The target was a bacterial winged helix-turn-helix transcriptional regulator.

Target sequence: MKTRENNTPALTREALESAAHCLRTLAHPIRLQIVALLLSDELTVGDLASACQVTPAAASTHLGLMKDRGILRAERRGREVYYLVDETAVSGIIDCLRNRFGQK

Starting nanobody, numbered sequentially along the chain: QVQLQESGGGLVQPGGSLRLSCAASGSLSSFPALGWYRQPPGKQREWVATIRLSRKTEYADSVKGRFAISRDNAKNTVYLQMNDLKPEDTAVYYCNAEGLFSESWGQGTQVTVSS

Here is the predicted structure of the unmutated complex.
Amino acid sequence: MKTRENNTPALTREALESAAHCLRTLAHPIRLQIVALLLSDELTVGDLASACQVTPAAASTHLGLMKDRGILRAERRGREVYYLVDETAVSGIIDCLRNRFGQK
Amino acid sequence: QVQLQESGGGLVQPGGSLRLSCAASGSLSSFPALGWYRQPPGKQREWVATIRLSRKTEYADSVKGRFAISRDNAKNTVYLQMNDLKPEDTAVYYCNAEGLFSESWGQGTQVTVSS
Repeated sequence: MKTRENNTPALTREALESAAHCLRTLAHPIRLQIVALLLSDELTVGDLASACQVTPAAASTHLGLMKDRGILRAERRGREVYYLVDETAVSGIIDCLRNRFGQK
Repeated sequence: QVQLQESGGGLVQPGGSLRLSCAASGSLSSFPALGWYRQPPGKQREWVATIRLSRKTEYADSVKGRFAISRDNAKNTVYLQMNDLKPEDTAVYYCNAEGLFSESWGQGTQVTVSS
């Protein structure tokens, strides 16, 4: 892996393709809500369904999609499955959205 | 935005207990963090306790072991159980709901610890 000499990391073709894939996956209100919640808390599928006002089945579908695309990873803890944010760019994306669309 | 209303404050002797309640005008299930803050006389508002959606709790060192925060999403209410109260706990206590992109505050309830 080659690092640029200036303070700005390069956006190679491969990096741009990965970024576009991540953004496409996050381009849904429920999925944005899910990742924002998961950045600061460890939640079950039921917790997420309730918080996002969707059925557990719908929440599971969004979670599975984001897991399959590398945004989340799953972790079994006893009889429950927890999802964790695995993509490091997500926190920056959510911070940007908070700054642009947040209310104080 | 949710509207928050605190209750349960009052005058209590040192060593006593109080339970504060914070009723919300709507669902609290979408709020990642709910908390209590307090403003002692002539001082700035300071953090007291936080409870997350997962029910994990955190406390300021000054109240750890004496105060307990809890939430009841079915009743849209958050509580602060305050035990072994001390004169330095005297303050207006405020409920806070931290949403993903917004923040809501209650109007406060006075707690006075005095003999």

All structures and binding outcomes described here were computed rather than measured.

The first candidate carried S30P/R52K. In the binder, S30 of CDR1 had rested against target A51, and R52 of CDR2 against target D41. Compared with the starting design, predicted binding was stronger. K52 stayed beside D41 and added a hydrogen bond to the target's S40 backbone, while P30 only grazed target L37 and A51. Binder F101 also reached target G102. The new hydrogen bond may have helped, but neither mutation was tested alone. Both were carried forward.

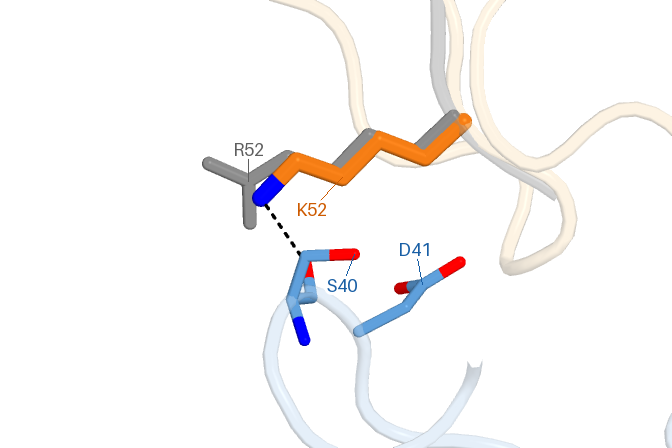
R52K beside target S40 and D41, with the old side chain gray, the new one orange and the target's residues blue. These views use one predicted model apiece and draw its polar contacts as dashes; the text follows the consensus of the predictions, so the two can differ.

The next candidate combined P32T/K52W/S54G/F101L. Binder P32 had touched target L37, K52 had engaged target S40 and D41, and S54 had hydrogen-bonded to D41. In CDR3, F101 had lain against target L97, R98 and G102, with a backbone bond to Q103. Calculations indicated that the combination strongly disfavored complex formation. No reliable binding arrangement emerged, perhaps because all three loops were disturbed at once.

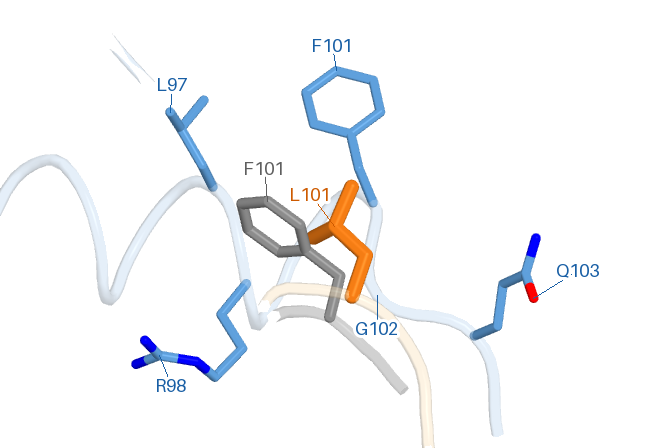
Binder mutation F101L near the target's L97, R98, F101, G102 and Q103.

P32L alone replaced the CDR1 proline that sat against target L37. This variant was predicted to be a weaker binder than the best design so far. Leucine still met L37, so the contacts did not explain the loss. Proline restricts the backbone and may have helped hold the loop in shape.

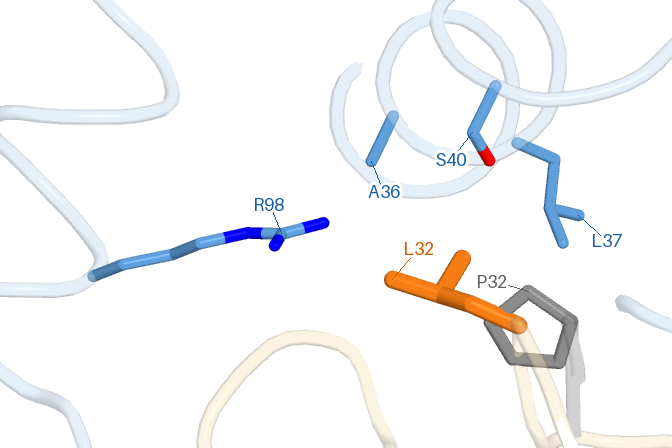
P32L near target A36, L37, S40 and R98.

L53P/S54T/L100P/S102T altered CDR2 and CDR3. Binder L53 and S54 had hydrogen-bonded to target D41, with L53 also touching L43. L100 had covered target Q33, A36 and L37 and made a backbone bond to R98, while S102 had met target Q103. With these mutations, the binder was expected to fall far short of the best design so far. It had no dependable modelled position. Proline lacks a backbone NH and could have disrupted the bonding at 53 or 100.

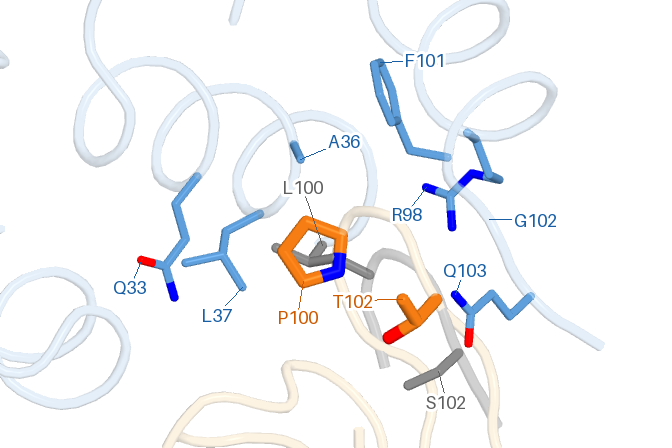
L100P/S102T near target Q33, A36, L37, R98 and Q103.

L28I/S29A changed CDR1, where L28 had made no lasting target contact and S29 had brushed target S50 and A51. The predicted hold on the target was neither tighter nor looser. Both new residues behaved like the old ones, as might be expected of modest changes at the rim, although binder F101 lost touch with target G102. The pair was not kept.

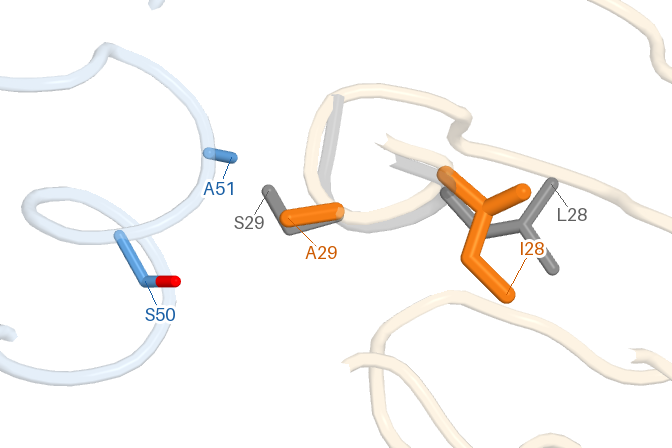
L28I/S29A near target S50 and A51.

S29R/K52F/L53F/L100P replaced the binder's serine near target S50 and A51, its lysine at target S40 and D41, and its leucines at the target's L43 and Q33/A36/L37 surfaces. The set sharply reduced predicted binding, and the complex could not be modelled with confidence. Phenylalanine cannot make lysine's side-chain hydrogen bond, and L100P was again present, but the individual effects could not be separated.

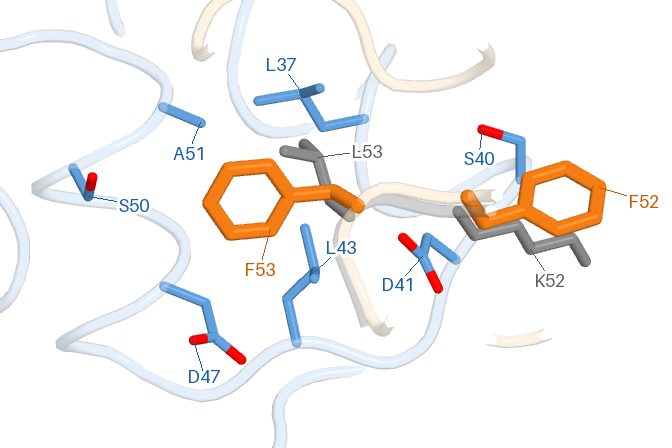
K52F/L53F near target S40, D41, L43 and D47.

S29Y/S102T changed binder serines that had lightly touched target S50 and A51 and rested on target Q103, respectively. Against the best design so far, modelled binding was weaker. Y29 made fuller contact with S50 and A51, and T102 stayed on Q103, but binder L100 lost its backbone bond to target R98. That loss may have outweighed the extra contact at the rim.

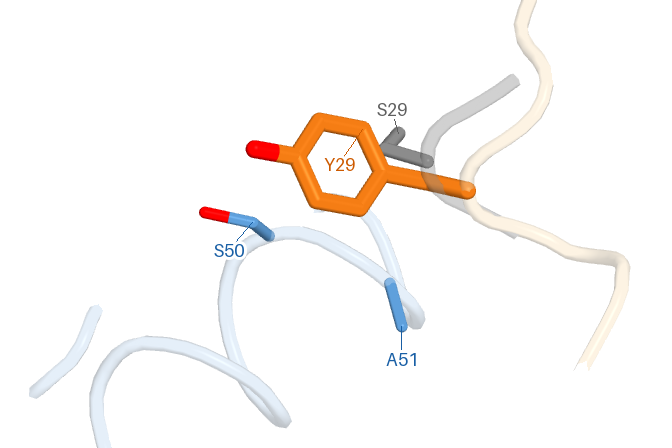
S29Y beside target S50 and A51.

Another candidate carried L28I/S29A/A33R/S102D. Binder L28 and A33 had had no steady partner, S29 had skimmed target S50 and A51, and S102 had met target Q103. Calculations indicated that the set was roughly neutral toward complex formation. Contacts at these positions were unchanged, suggesting that the new charges found nothing to pair with. The set was not carried forward.

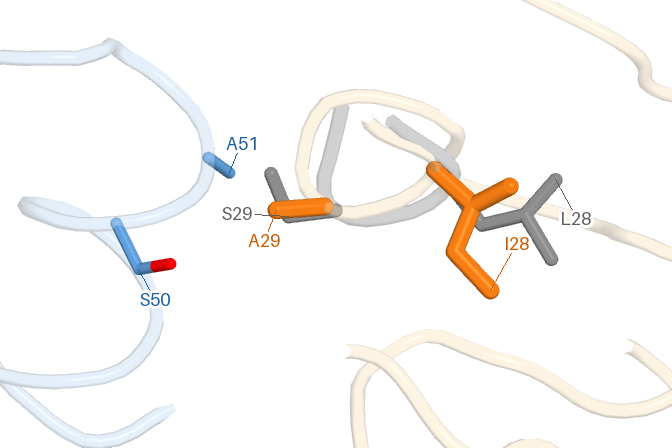
L28I/S29A from this candidate, with target S50 and A51.

P32V/S102K replaced the binder's proline at target L37 and its serine at target Q103. The variant was predicted to be a much weaker binder. V32 only grazed target L37, S40 and D41, while K102 still met Q103. Losing the proline plausibly contributed, as P32L had suggested, though the lysine may have shared responsibility.

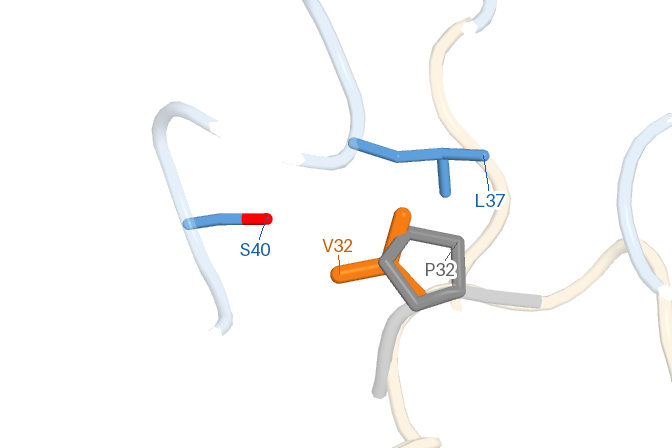
P32V beside target L37 and S40.

P30V replaced the binder's other CDR1 proline, which had made glancing contact with target L37 and A51. With it, the binder was expected to track the best design so far closely. Valine lay against target Q53 instead, so position 30 did not appear to need proline's rigidity. With no clear gain, P30 stayed.

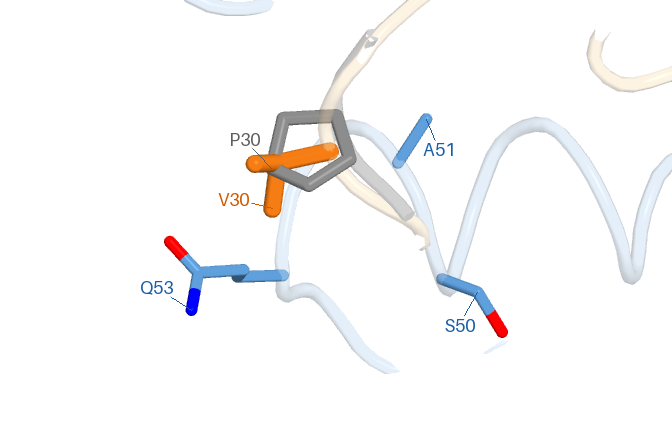
P30V near target S50, A51 and Q53.

S29D/L53K/L100F/S102D spanned all three loops. Binder S29 had brushed target S50 and A51, L53 had engaged target D41 and L43, L100 had met target Q33, A36, L37 and R98, and S102 had touched target Q103. The predicted hold became far looser. K53 additionally reached target D47, S50 and A51, hydrogen-bonding to S50. However, F100 retained only A36, D102 left Q103, and binder F101 came away from target L97, R98 and G102. Gains in CDR2 apparently could not offset a dislodged CDR3.

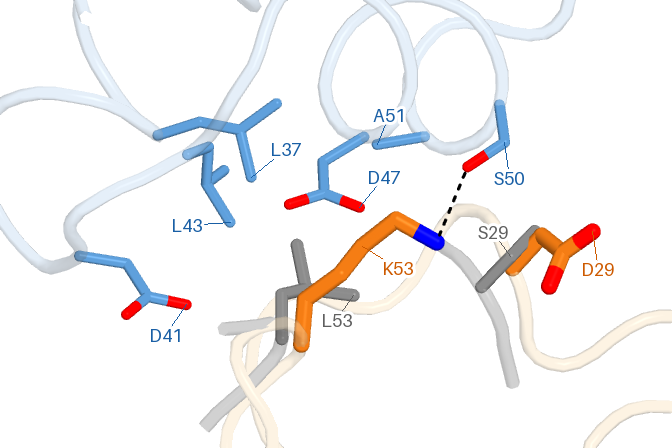
S29D/L53K near target D41, L43, D47, S50 and A51.

F101Y added a hydroxyl to the binder ring that lay against target L97, R98 and G102, at a position backbone-bonded to target Q103. It reduced predicted binding. Tyrosine kept only a faint contact with Q103, and neighboring binder L100 lost its bond to R98. The polar hydroxyl probably fitted this site poorly and shifted the loop.

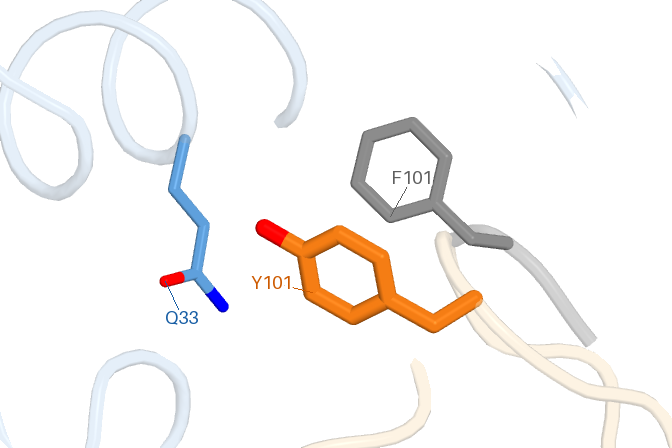
F101Y with target Q33, the old binder overlaid on the new pose.

P30W/P32L replaced both CDR1 prolines, P30 having skimmed target L37 and A51 and P32 having rested on L37. Relative to the best design so far, computed binding was far weaker. W30 met target Q33, and L32 remained on L37. The drop was larger than for P32L alone, suggesting that tryptophan's bulk added a cost, at least once P32 was gone.

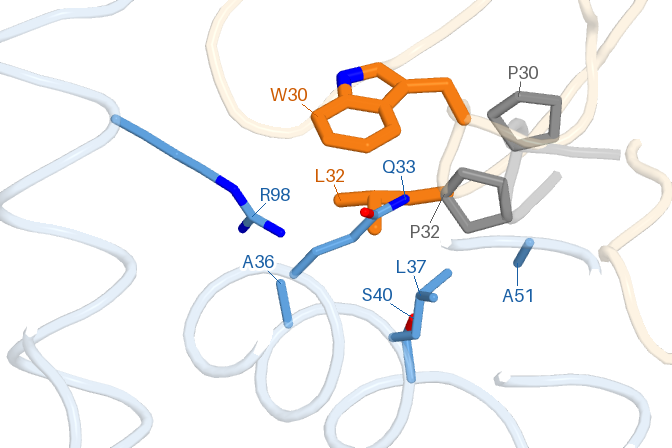
P30W/P32L near target Q33, A36, L37 and A51.

L53I changed the CDR2 leucine that touched target L43 and bonded through its backbone to target D41. Calculations indicated that it favored complex formation. Isoleucine preserved both interactions and also reached target D47. Branching closer to the backbone probably gave a better fit while keeping a nonpolar partner for L43. The mutation joined the best design so far.

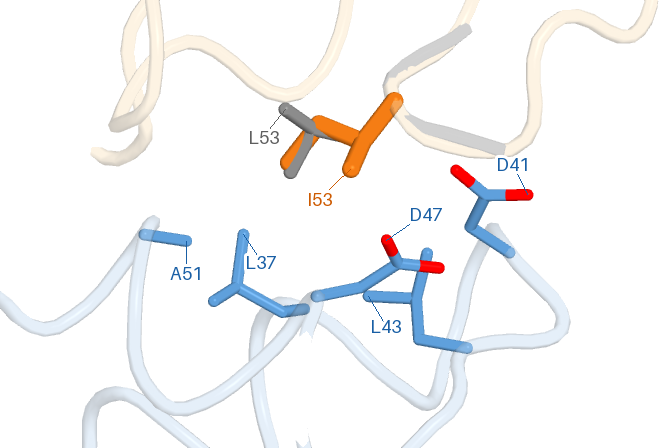
L53I near target L37, D41, L43, D47 and A51.

S29G/S54N/K56P/L100Y came next. Binder S29 had been near target S50 and A51, S54 had hydrogen-bonded to target D41, and K56 had formed a salt bridge with target E42. L100 had engaged target Q33, A36, L37 and R98. This variant was predicted to be a far weaker binder, with no trustworthy placement on the target. Removal of the charged partner for E42, an altered partner for D41 and a bulky ring at 100 could each have contributed.

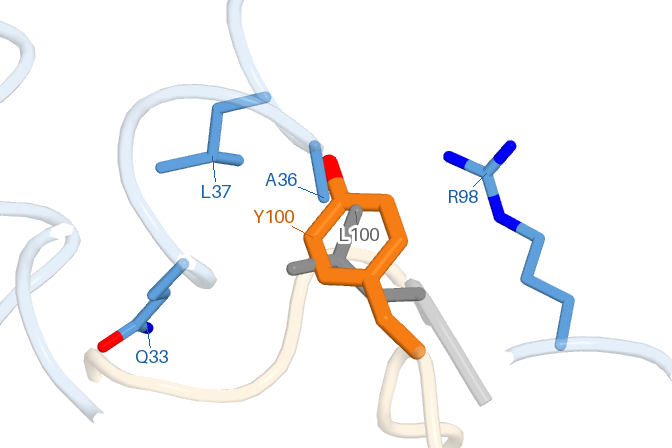
L100Y near target Q33, A36, L37 and R98.

L100K alone put a charge in place of the binder leucine that covered target Q33, A36 and L37 and bonded to R98. With it, the binder was expected to underperform the best design so far by a wide margin. Lysine kept only A36, just as phenylalanine had. The site seemed to require both leucine's shape and its nonpolar character, and nearby R98 may also have repelled the lysine.

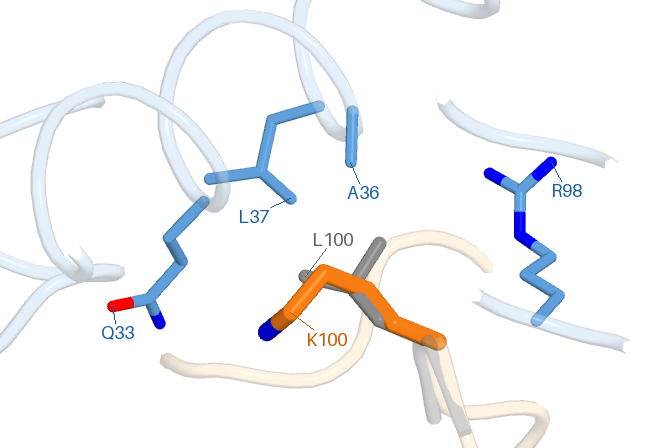
L100K near target Q33, A36, L37 and R98.

L28I/S29A/F31Y/S102D altered peripheral positions. Binder L28 and F31 had lacked steady target contacts, S29 had brushed target S50 and A51, and S102 by then only grazed target Q103. The predicted hold became tighter, and the set was kept. The contacts at these positions were unchanged and offered no explanation. F31Y was the only mutation not seen in earlier neutral candidates, but those also lacked L53I, so it could not be given the credit.

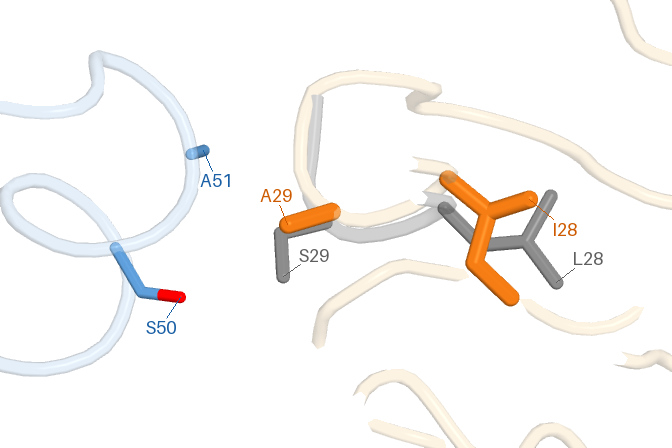
L28I/S29A as modelled in this candidate, beside target S50 and A51.

The best design overall carried L28I/S29A/S30P/F31Y/R52K/L53I/S102D. It was predicted to bind far better than the starting nanobody, with a confidently modelled interface.

Final sequence: QVQLQESGGGLVQPGGSLRLSCAASGSIAPYPALGWYRQPPGKQREWVATIKISRKTEYADSVKGRFAISRDNAKNTVYLQMNDLKPEDTAVYYCNAEGLFDESWGQGTQVTVSS

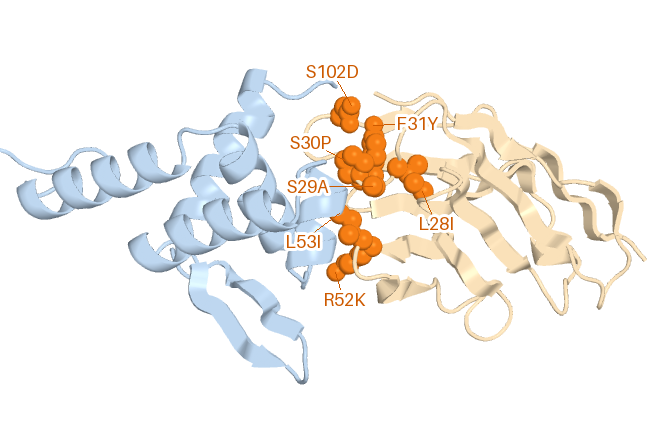
The final complex, with the target pale blue, the binder pale orange and the side chains that differ from the start as orange spheres.

For this target, the predictions favored a nonpolar CDR3 tip: binder L100 against target Q33, A36 and L37, and binder F101 against target L97, R98 and G102, with their backbones bonded to R98 and Q103. In CDR2, they favored a lysine at 52 reaching the target's S40 backbone, a branched nonpolar isoleucine at 53 against target L43 and D47, and a small hydrogen-bonding serine at 54, with both 53 and 54 bonded to target D41. The preferences at 52 and 54 were less certain, since neither was varied alone. In CDR1, they favored proline at 32 against target L37, while binder positions 28 to 31 and 102 tolerated modest changes.

The predictions argued against replacing P32, adding a hydroxyl to binder F101 or putting lysine at 100. Candidates with proline or an aromatic ring at 100, or bulky residues at 29 or 30, also fared poorly, though always alongside other mutations. Extra contacts elsewhere did not improve predicted binding when CDR3 lost its own.